# Side-chain swaps in a minibinder against an archaeal DUF4062 protein

A binder at this site must cover exposed leucine, valine and tyrosine side chains without stranding the charged and polar groups between them. The target is a DUF4062 domain-containing protein from a Candidatus Bathyarchaeota archaeon, and the binder has 75 residues. All structures and effects on binding are a prediction model's estimates, not measurements.

Target sequence: MRIYISARNMYHEETAKIARFLEKHGHIVYYSAKDTYQDAPSGEIFLNNLVLIRNADVFITYFTKEGCYGVDSAVEVGMAAEAGKPIIGFIDLKEEHMDRFNTRFKKDIMFSGAFDHMFTDLEEFAEYLIKM

Starting binder: MDFLDKLKGLNMKEFVKAKREFSRYLSALFKKAQSPDATEEDRREYEKAEAEYVAMAEAFYRQFKDDPDYDKAAQ

Predicted complex (target, then binder):
């Protein structure tokens, strides 16, 4: 499958590890920090990410480290929802960050309401993608 | 010459440069296709370029997935 991973660019090293894991399972993985030129004008970055999302089979939001997400994540989820893509969250947070993440995520209803499935276990997540 | 055939001979640095140049071209076509006076030809040109951009992204993976700098390509 073609998979788009939405994640903060500051987490590009963590995102690369998830992307490599999914690639070993036969998927093709795109994410902005790898596939969209970060020194390009904002309009080019926007369009490049939109094109990759629109042409993906599955859209994933990856939450790692402190669990920070921004406006870009919400915009990309909206793009994926409009394009009719399965929207999946993968939560890879330390326990100390989970309560703050869950509290914010519950309040951000236009973001959280778009998700079809949420996973915290990498192997369960990978198995789900295979069965799709 | 097929669009993808032209990419097969490029090393990773050359491919990145070509894809960056194509991104600017795609952006210009998008703006034209979204304008109030866009023609059907303008929309078809954009749709073709969008498909080509996606094909470039997939070709980049297939050609360079084993390169040690693959994950840093857009940085």
């Amino acid at each position: 499958m073609r998979i788009y991973i939405s994640a903060r660019n500051m987490y590009h090293e963590e995102t690369a590890k998830i992307a490599r894991f999914l690639e070993k399972h036969g998927h093709i993985v795109y994410y902005s920090a790898k596939d969209t030129y970060q020194d390009a004008p904002s309009g080019e970055i926007f369009l490049n990410n939109l094109v990759l999302i629109r042409n993906a089979d599955v859209f994933i939001t990856y939450f790692t480290k402190e669990g920070c997400y921004g406006v870009d994540s919400a915009v990309e989820v909206g793009m994926a929802a409009e394009a009719g893509k399965p929207i999946i969250g993968f939560i890879d947070l330390k326990e100390e960050h989970m309560d703050r993440f869950n509290t914010r995520f519950k309040k951000d209803i236009m973001f959280s309401g778009a998700f079809d499935h949420m996973f915290t276990d990498l192997e369960e997540f990978a198995e789900y993608l295979i069965k799709m | 010459m097929d669009f993808l055939d032209k990419l097969k001979g490029l090393n990773m640095k050359e491919f990145v440069k070509a894809k960056r140049e194509f991104s600017r071209y795609l952006s210009a076509l998008f703006k034209k296709a979204q304008s109030p006076d866009a023609t059907e030809e303008d929309r078809r040109e954009y749709e073709k370029a969008e498909a080509e951009y996606v094909a470039m992204a997939e070709a980049f993976y297939r050609q360079f997935k084993d390169d040690p700098d693959y994950d840093k390509a857009a940085q």

## R20->N/E50->Q

Binder R20 rests on target Y37 and pairs with D39. Binder E50 touches target V51, pairs with R54 and hydrogen-bonds to N55. The model estimates that R20->N/E50->Q sharply diminishes binding relative to the starting design, which is kept. The amides still touch Y37 and V51, but both salt bridges and the N55 bond disappear, suggesting that charge matters at one or both positions.

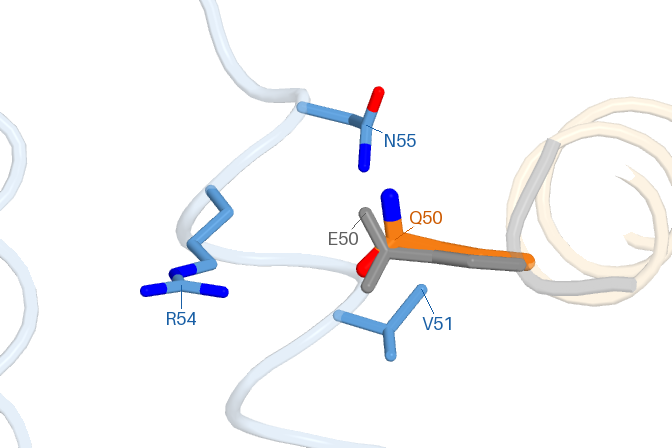
E50->Q beside target V51, R54 and N55, with the old side chain gray, the new one orange and target residues blue. Throughout, dashed lines are the polar contacts of just the one model drawn; some don't hold up in repeat predictions, and the text doesn't count them.

## L26->E/A57->V/Y61->E/A73->K

Binder L26 lies against target L47, A57 against Y30, and Y61 against E23 and I28, while A73 grazes K34 and Y37. With these swaps in place, the binder is predicted to badly underperform the starting design. No reliable complex emerges. Carboxylates beside nonpolar L47 and acidic E23 are plausible liabilities.

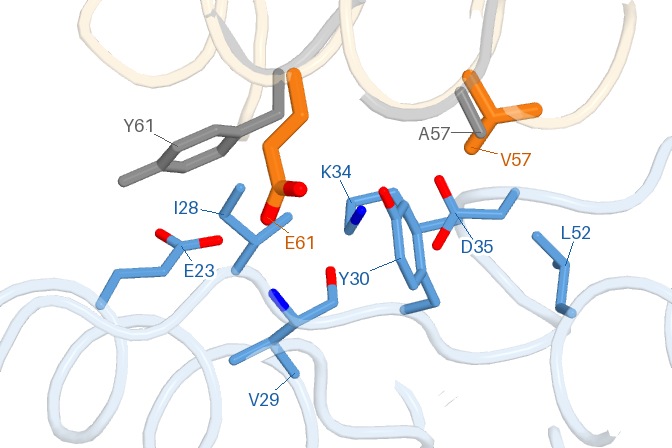
Y61->E/A57->V overlaid on the earlier pose, near target E23, I28 and Y30.

## L26->F/F30->Y/R62->D/Q75->E

Binder L26 and F30 share target L47, R62 brushes I28, and Q75 hydrogen-bonds to H12. This variant's predicted binding is far weaker than that of the starting design. Its placement is uncertain, so contacts cannot explain the loss, although larger side chains might crowd L47.

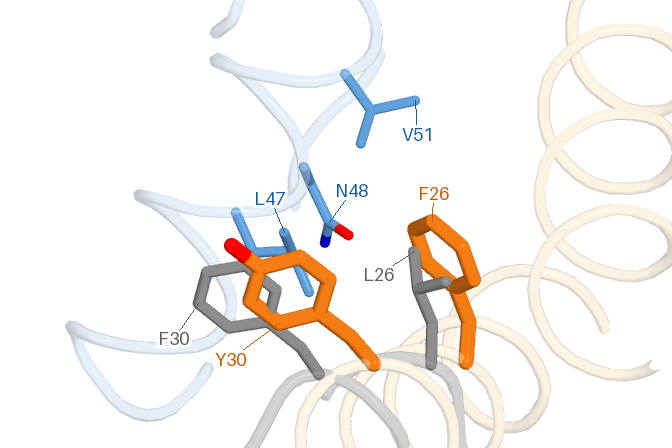
L26->F/F30->Y near target L47, N48 and V51.

## D71->E/A74->H

In the binder's terminal loop, D71 touches target A16 and pairs with target R20. Binder A74 lies along target K34 through Y37 and forms a backbone-to-backbone hydrogen bond with Q38. Introduced together, the swaps are a predicted improvement, and the variant becomes the best design so far.

E71 keeps the salt bridge, and H74 retains alanine's contacts while adding a hydrogen bond to the K34 backbone. Some neighboring contacts lapse, including binder Q75's bond to target H12. The added bond may secure the loop, but neither swap is tested alone.

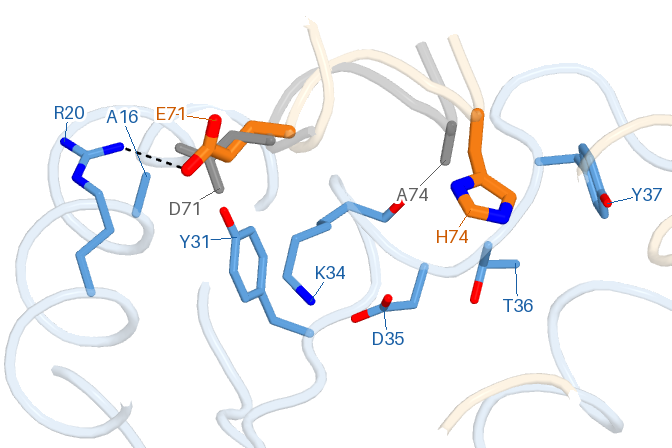
A74->H/D71->E near target A16, R20 and K34 through Y37.

## K19->M/Y61->Q

Binder K19 hydrogen-bonds to the backbone of target D35, and Y61 covers target E23 and I28. The model estimates that K19->M/Y61->Q greatly reduces binding against the best design so far. M19 makes a backbone bond with target Y37, while Q61 bonds to the V29 backbone without tyrosine's packing. Methionine cannot replace lysine's side-chain donor, which may contribute to the loss.

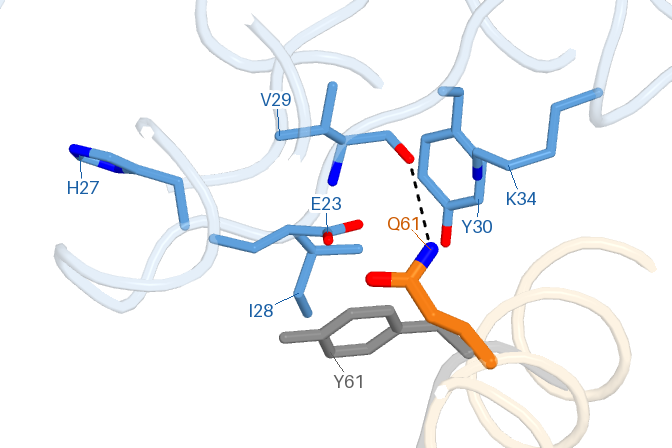
Y61->Q near target E23, I28 and V29.

## S23->L/F30->V/E50->R/E58->D

Binder S23 hydrogen-bonds to target N48, F30 touches L47, and E50 engages V51, R54 and N55. Binder E58 contacts target I28 and has a backbone bond with Y30. With these swaps, the binder is expected to underperform the best design so far.

L23 trades its hydrogen bond for packing on target Y37, E44, L47 and N48, and V30 still reaches L47. D58 gains a salt bridge to target R2 and another bond to Y30. R50, however, sets a positive charge beside target R54, and that repulsion may outweigh the gains.

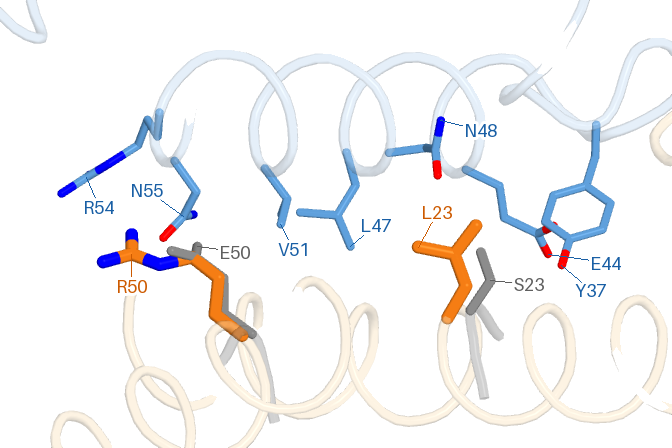
S23->L/E50->R near target E44, L47, N48 and R54.

## A57->V/H74->Y

Binder A57 sits against target Y30, while H74 follows target K34 through Y37 and bonds to K34 and Q38. Predicted binding for this variant is much weaker than for the best design so far. V57 also reaches target L52, but Y74 keeps only its packing and loses both hydrogen bonds. The larger ring may shift the loop out of register.

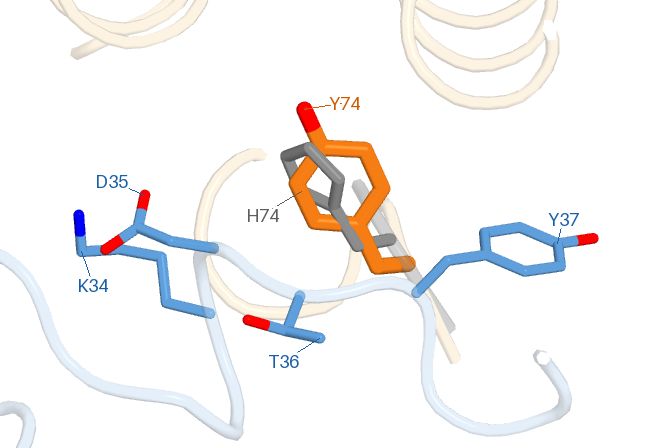
H74->Y beside target K34 through Y37.

## F30->Y/H74->L

Binder F30 covers target L47, and H74 holds the target's K34 through Q38 stretch. Introduced into this binder, F30->Y/H74->L is predicted to be about neutral, and the best design so far is retained. Y30 still covers L47. L74 loses K34 but preserves the other packing and the Q38 backbone bond, which suggests that the K34 bond is dispensable.

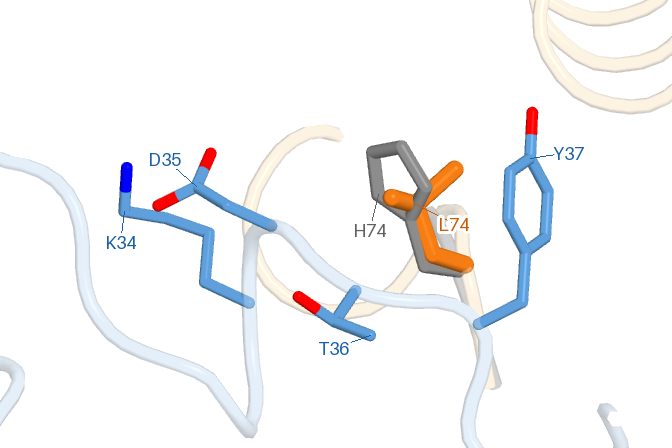
H74->L beside target K34 through Y37.

## K19->R/H74->S

Binder K19 bonds to the target D35 backbone, and H74 lies along the same loop. The model estimates that K19->R/H74->S lowers binding relative to the best design so far. R19 keeps its bond and adds a salt bridge with D35. S74 bonds to the target K34 backbone but packs only on Y37 and loses Q38. Backbone bonds from binder V16 and R20 to target Y37 also vanish, so a looser hold on this loop is a likely cause.

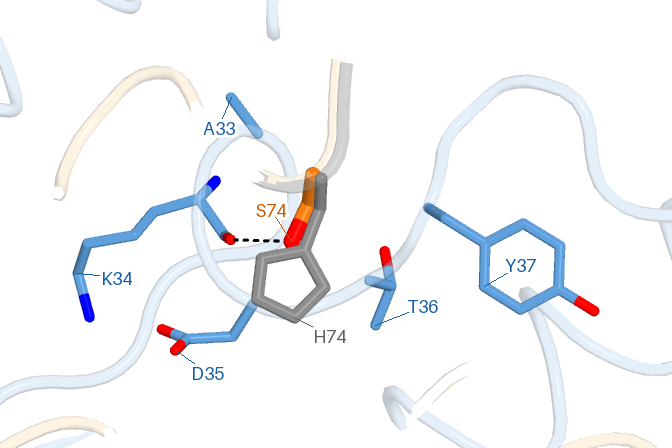
H74->S near target K34 through Y37.

## R20->H/Y46->N/E47->Y/E71->I

Binder R20 packs and bonds with target Y37, and E71 pairs with target R20. Binder Y46 skims target L47, V51 and R54, while binder E47 has no stable partner. With these swaps, the binder is predicted to fall far short of the best design so far. The model cannot place it dependably. Isoleucine cannot form a salt bridge, which is one possible cause.

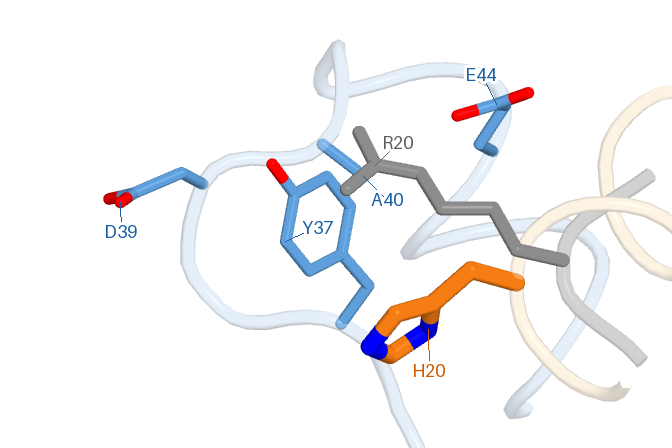
R20->H near target Y37, D39 and E44.

## R20->W/R24->N/F30->W/E50->W

Binder R20 contacts target Y37, R24 grazes E44, F30 covers L47, and E50 pairs with R54. This variant's computed binding is far weaker than that of the best design so far. No well-defined complex results. Three tryptophans may be too bulky here, and two of them replace charged interface residues.

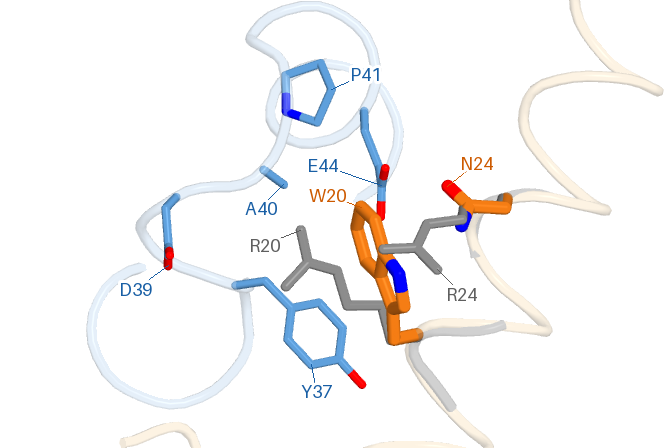
R20->W/R24->N overlaid on the earlier pose, near target Y37, D39 and E44.

## F30->A/E71->Q

Binder F30 rests on target L47, and E71 pairs with target R20. Together, F30->A/E71->Q is a large predicted setback from the best design so far. The binding mode is unresolved. Alanine probably leaves L47 partly uncovered and glutamine removes the charge, so either could be responsible.

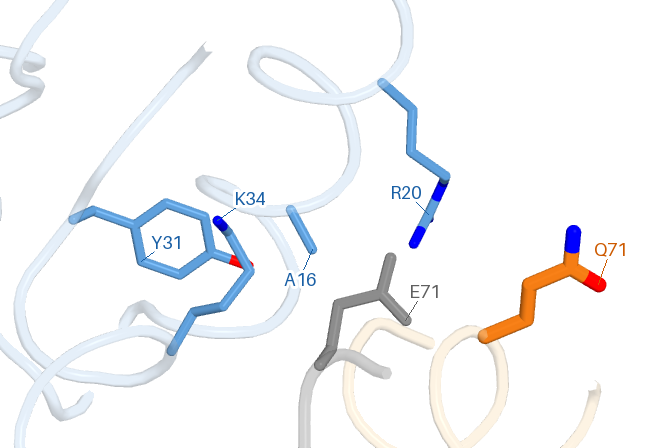
E71->Q overlaid on the earlier pose, near target A16, R20 and K34.

## S23->N/E50->Y/Y61->M/E71->Y

Binder S23 bonds to target N48, and Y61 lies on target E23 and I28. Binder E50 and E71 pair with target R54 and R20, respectively. The model estimates that these swaps severely weaken binding against the best design so far. It gives no trustworthy geometry, but removing the acidic partners of two target arginines is a plausible cause.

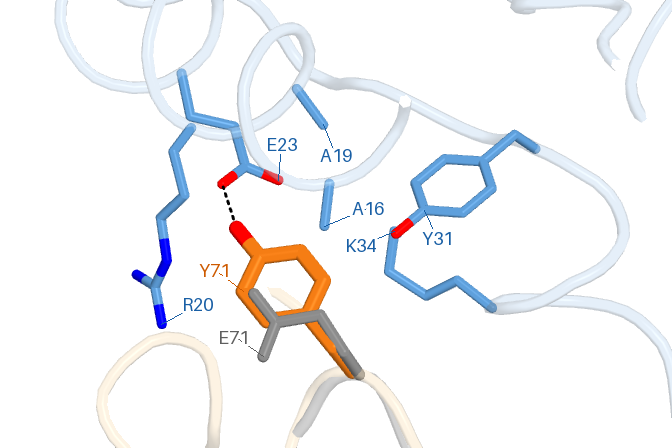
E71->Y near target A16, R20 and K34.

## E71->D/H74->Y

Binder E71 pairs with target R20, and H74 bonds to target K34 and Q38. With E71->D/H74->Y in place, the binder is expected to trail the best design so far. D71 preserves the salt bridge, whereas Y74 again packs without either hydrogen bond. This repetition points toward a poor fit for tyrosine, although the shorter acid may contribute.

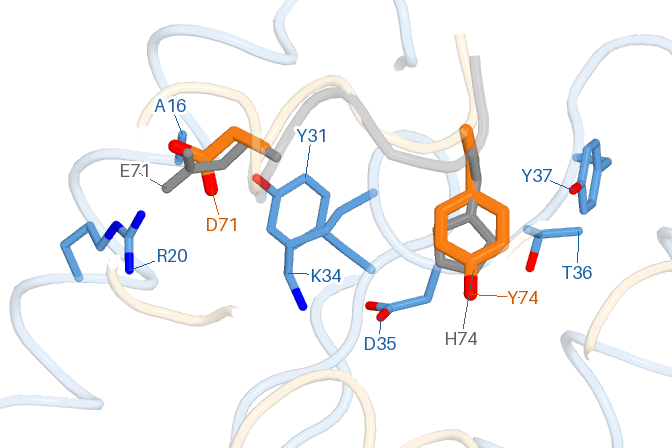
H74->Y/E71->D near target R20 and K34 through Y37.

## R20->P/E50->Y/E58->D/R62->M

Binder R20 contacts target Y37, E50 pairs with R54, E58 meets I28 and Y30, and R62 brushes I28. Predicted binding for this variant is far below that of the best design so far. The model finds no convincing arrangement. Proline probably disturbs the binder's second helix, and tyrosine cannot balance the charge of R54.

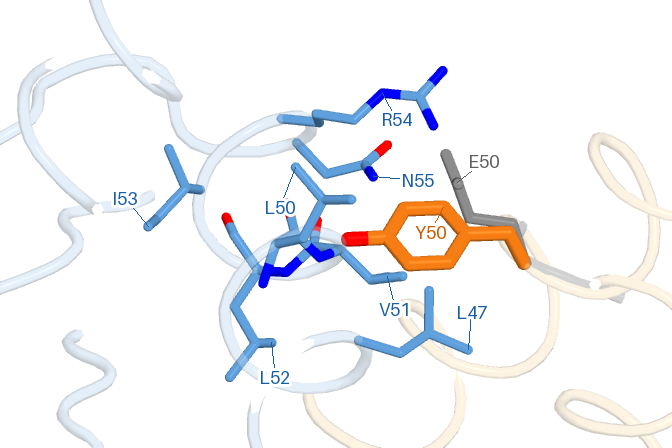
E50->Y overlaid on the earlier pose, near target V51, R54 and N55.

## A51->Q/Y53->F/E58->D/Y61->Q

On the binder's third helix, A51 has no consistent target contact, Y53 touches target N48, E58 meets I28 and Y30, and Y61 covers E23 and I28. Introduced together, these swaps are a predicted improvement over the best design so far and are carried forward.

Q51 hydrogen-bonds to target N55, and F53 spreads across N48, V51 and L52. D58 pairs with target R2 and bonds to Y30. Q61 retains tyrosine's packing and bonds to the target H27 and V29 backbones. The helix appears to match both polar and nonpolar groups more closely, but no single swap can be credited. E58->D and Y61->Q also occur in variants with weaker predicted binding, so their value may depend on the accompanying swaps.

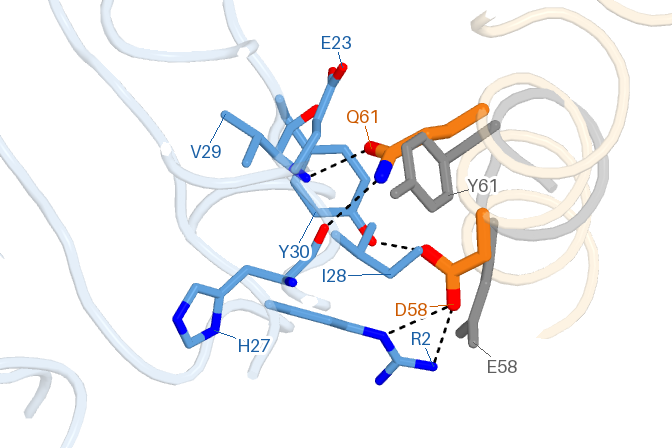
Y61->Q/E58->D near target R2, E23 and H27 through Y30.

## The resulting design

The best design overall carries A51->Q/Y53->F/E58->D/Y61->Q/D71->E/A74->H. Its interface is confidently modelled, and its predicted binding is far stronger than that of the start.

Final binder: MDFLDKLKGLNMKEFVKAKREFSRYLSALFKKAQSPDATEEDRREYEKAEQEFVAMADAFQRQFKDDPDYEKAHQ

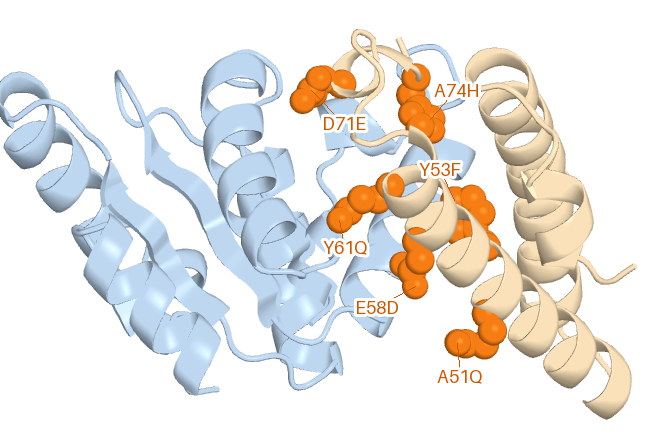
The final complex, with the target pale blue, the binder pale orange and side chains that differ from the start as orange spheres.

## What the predictions favor

Because swaps are always combined, these preferences are inferences. The predictions favor acids at binder positions 50 and 71, facing target R54 and R20, and arginine at binder position 20, which in the final model rests on target Y37 and pairs with D39 and E44. Every variant that gives up one of these charges has weaker predicted binding.

Target L47 suits nonpolar cover from binder L26 and F30, with tyrosine apparently tolerated at 30. Binder K19 and S23 supply hydrogen bonds to target D35 and N48. Along the third helix, the favored combination is phenylalanine at 53 for target V51 and L52, aspartate at 58 for R2, and glutamines at 51 and 61 for N55 and the H27 and V29 backbones.

Binder position 74 does best with histidine or leucine, which preserve both loop packing and the backbone bond to target Q38. The predictions argue against tyrosine or serine there, positive charge opposite target R54, proline within the second helix, and bulky aromatics in place of salt bridges.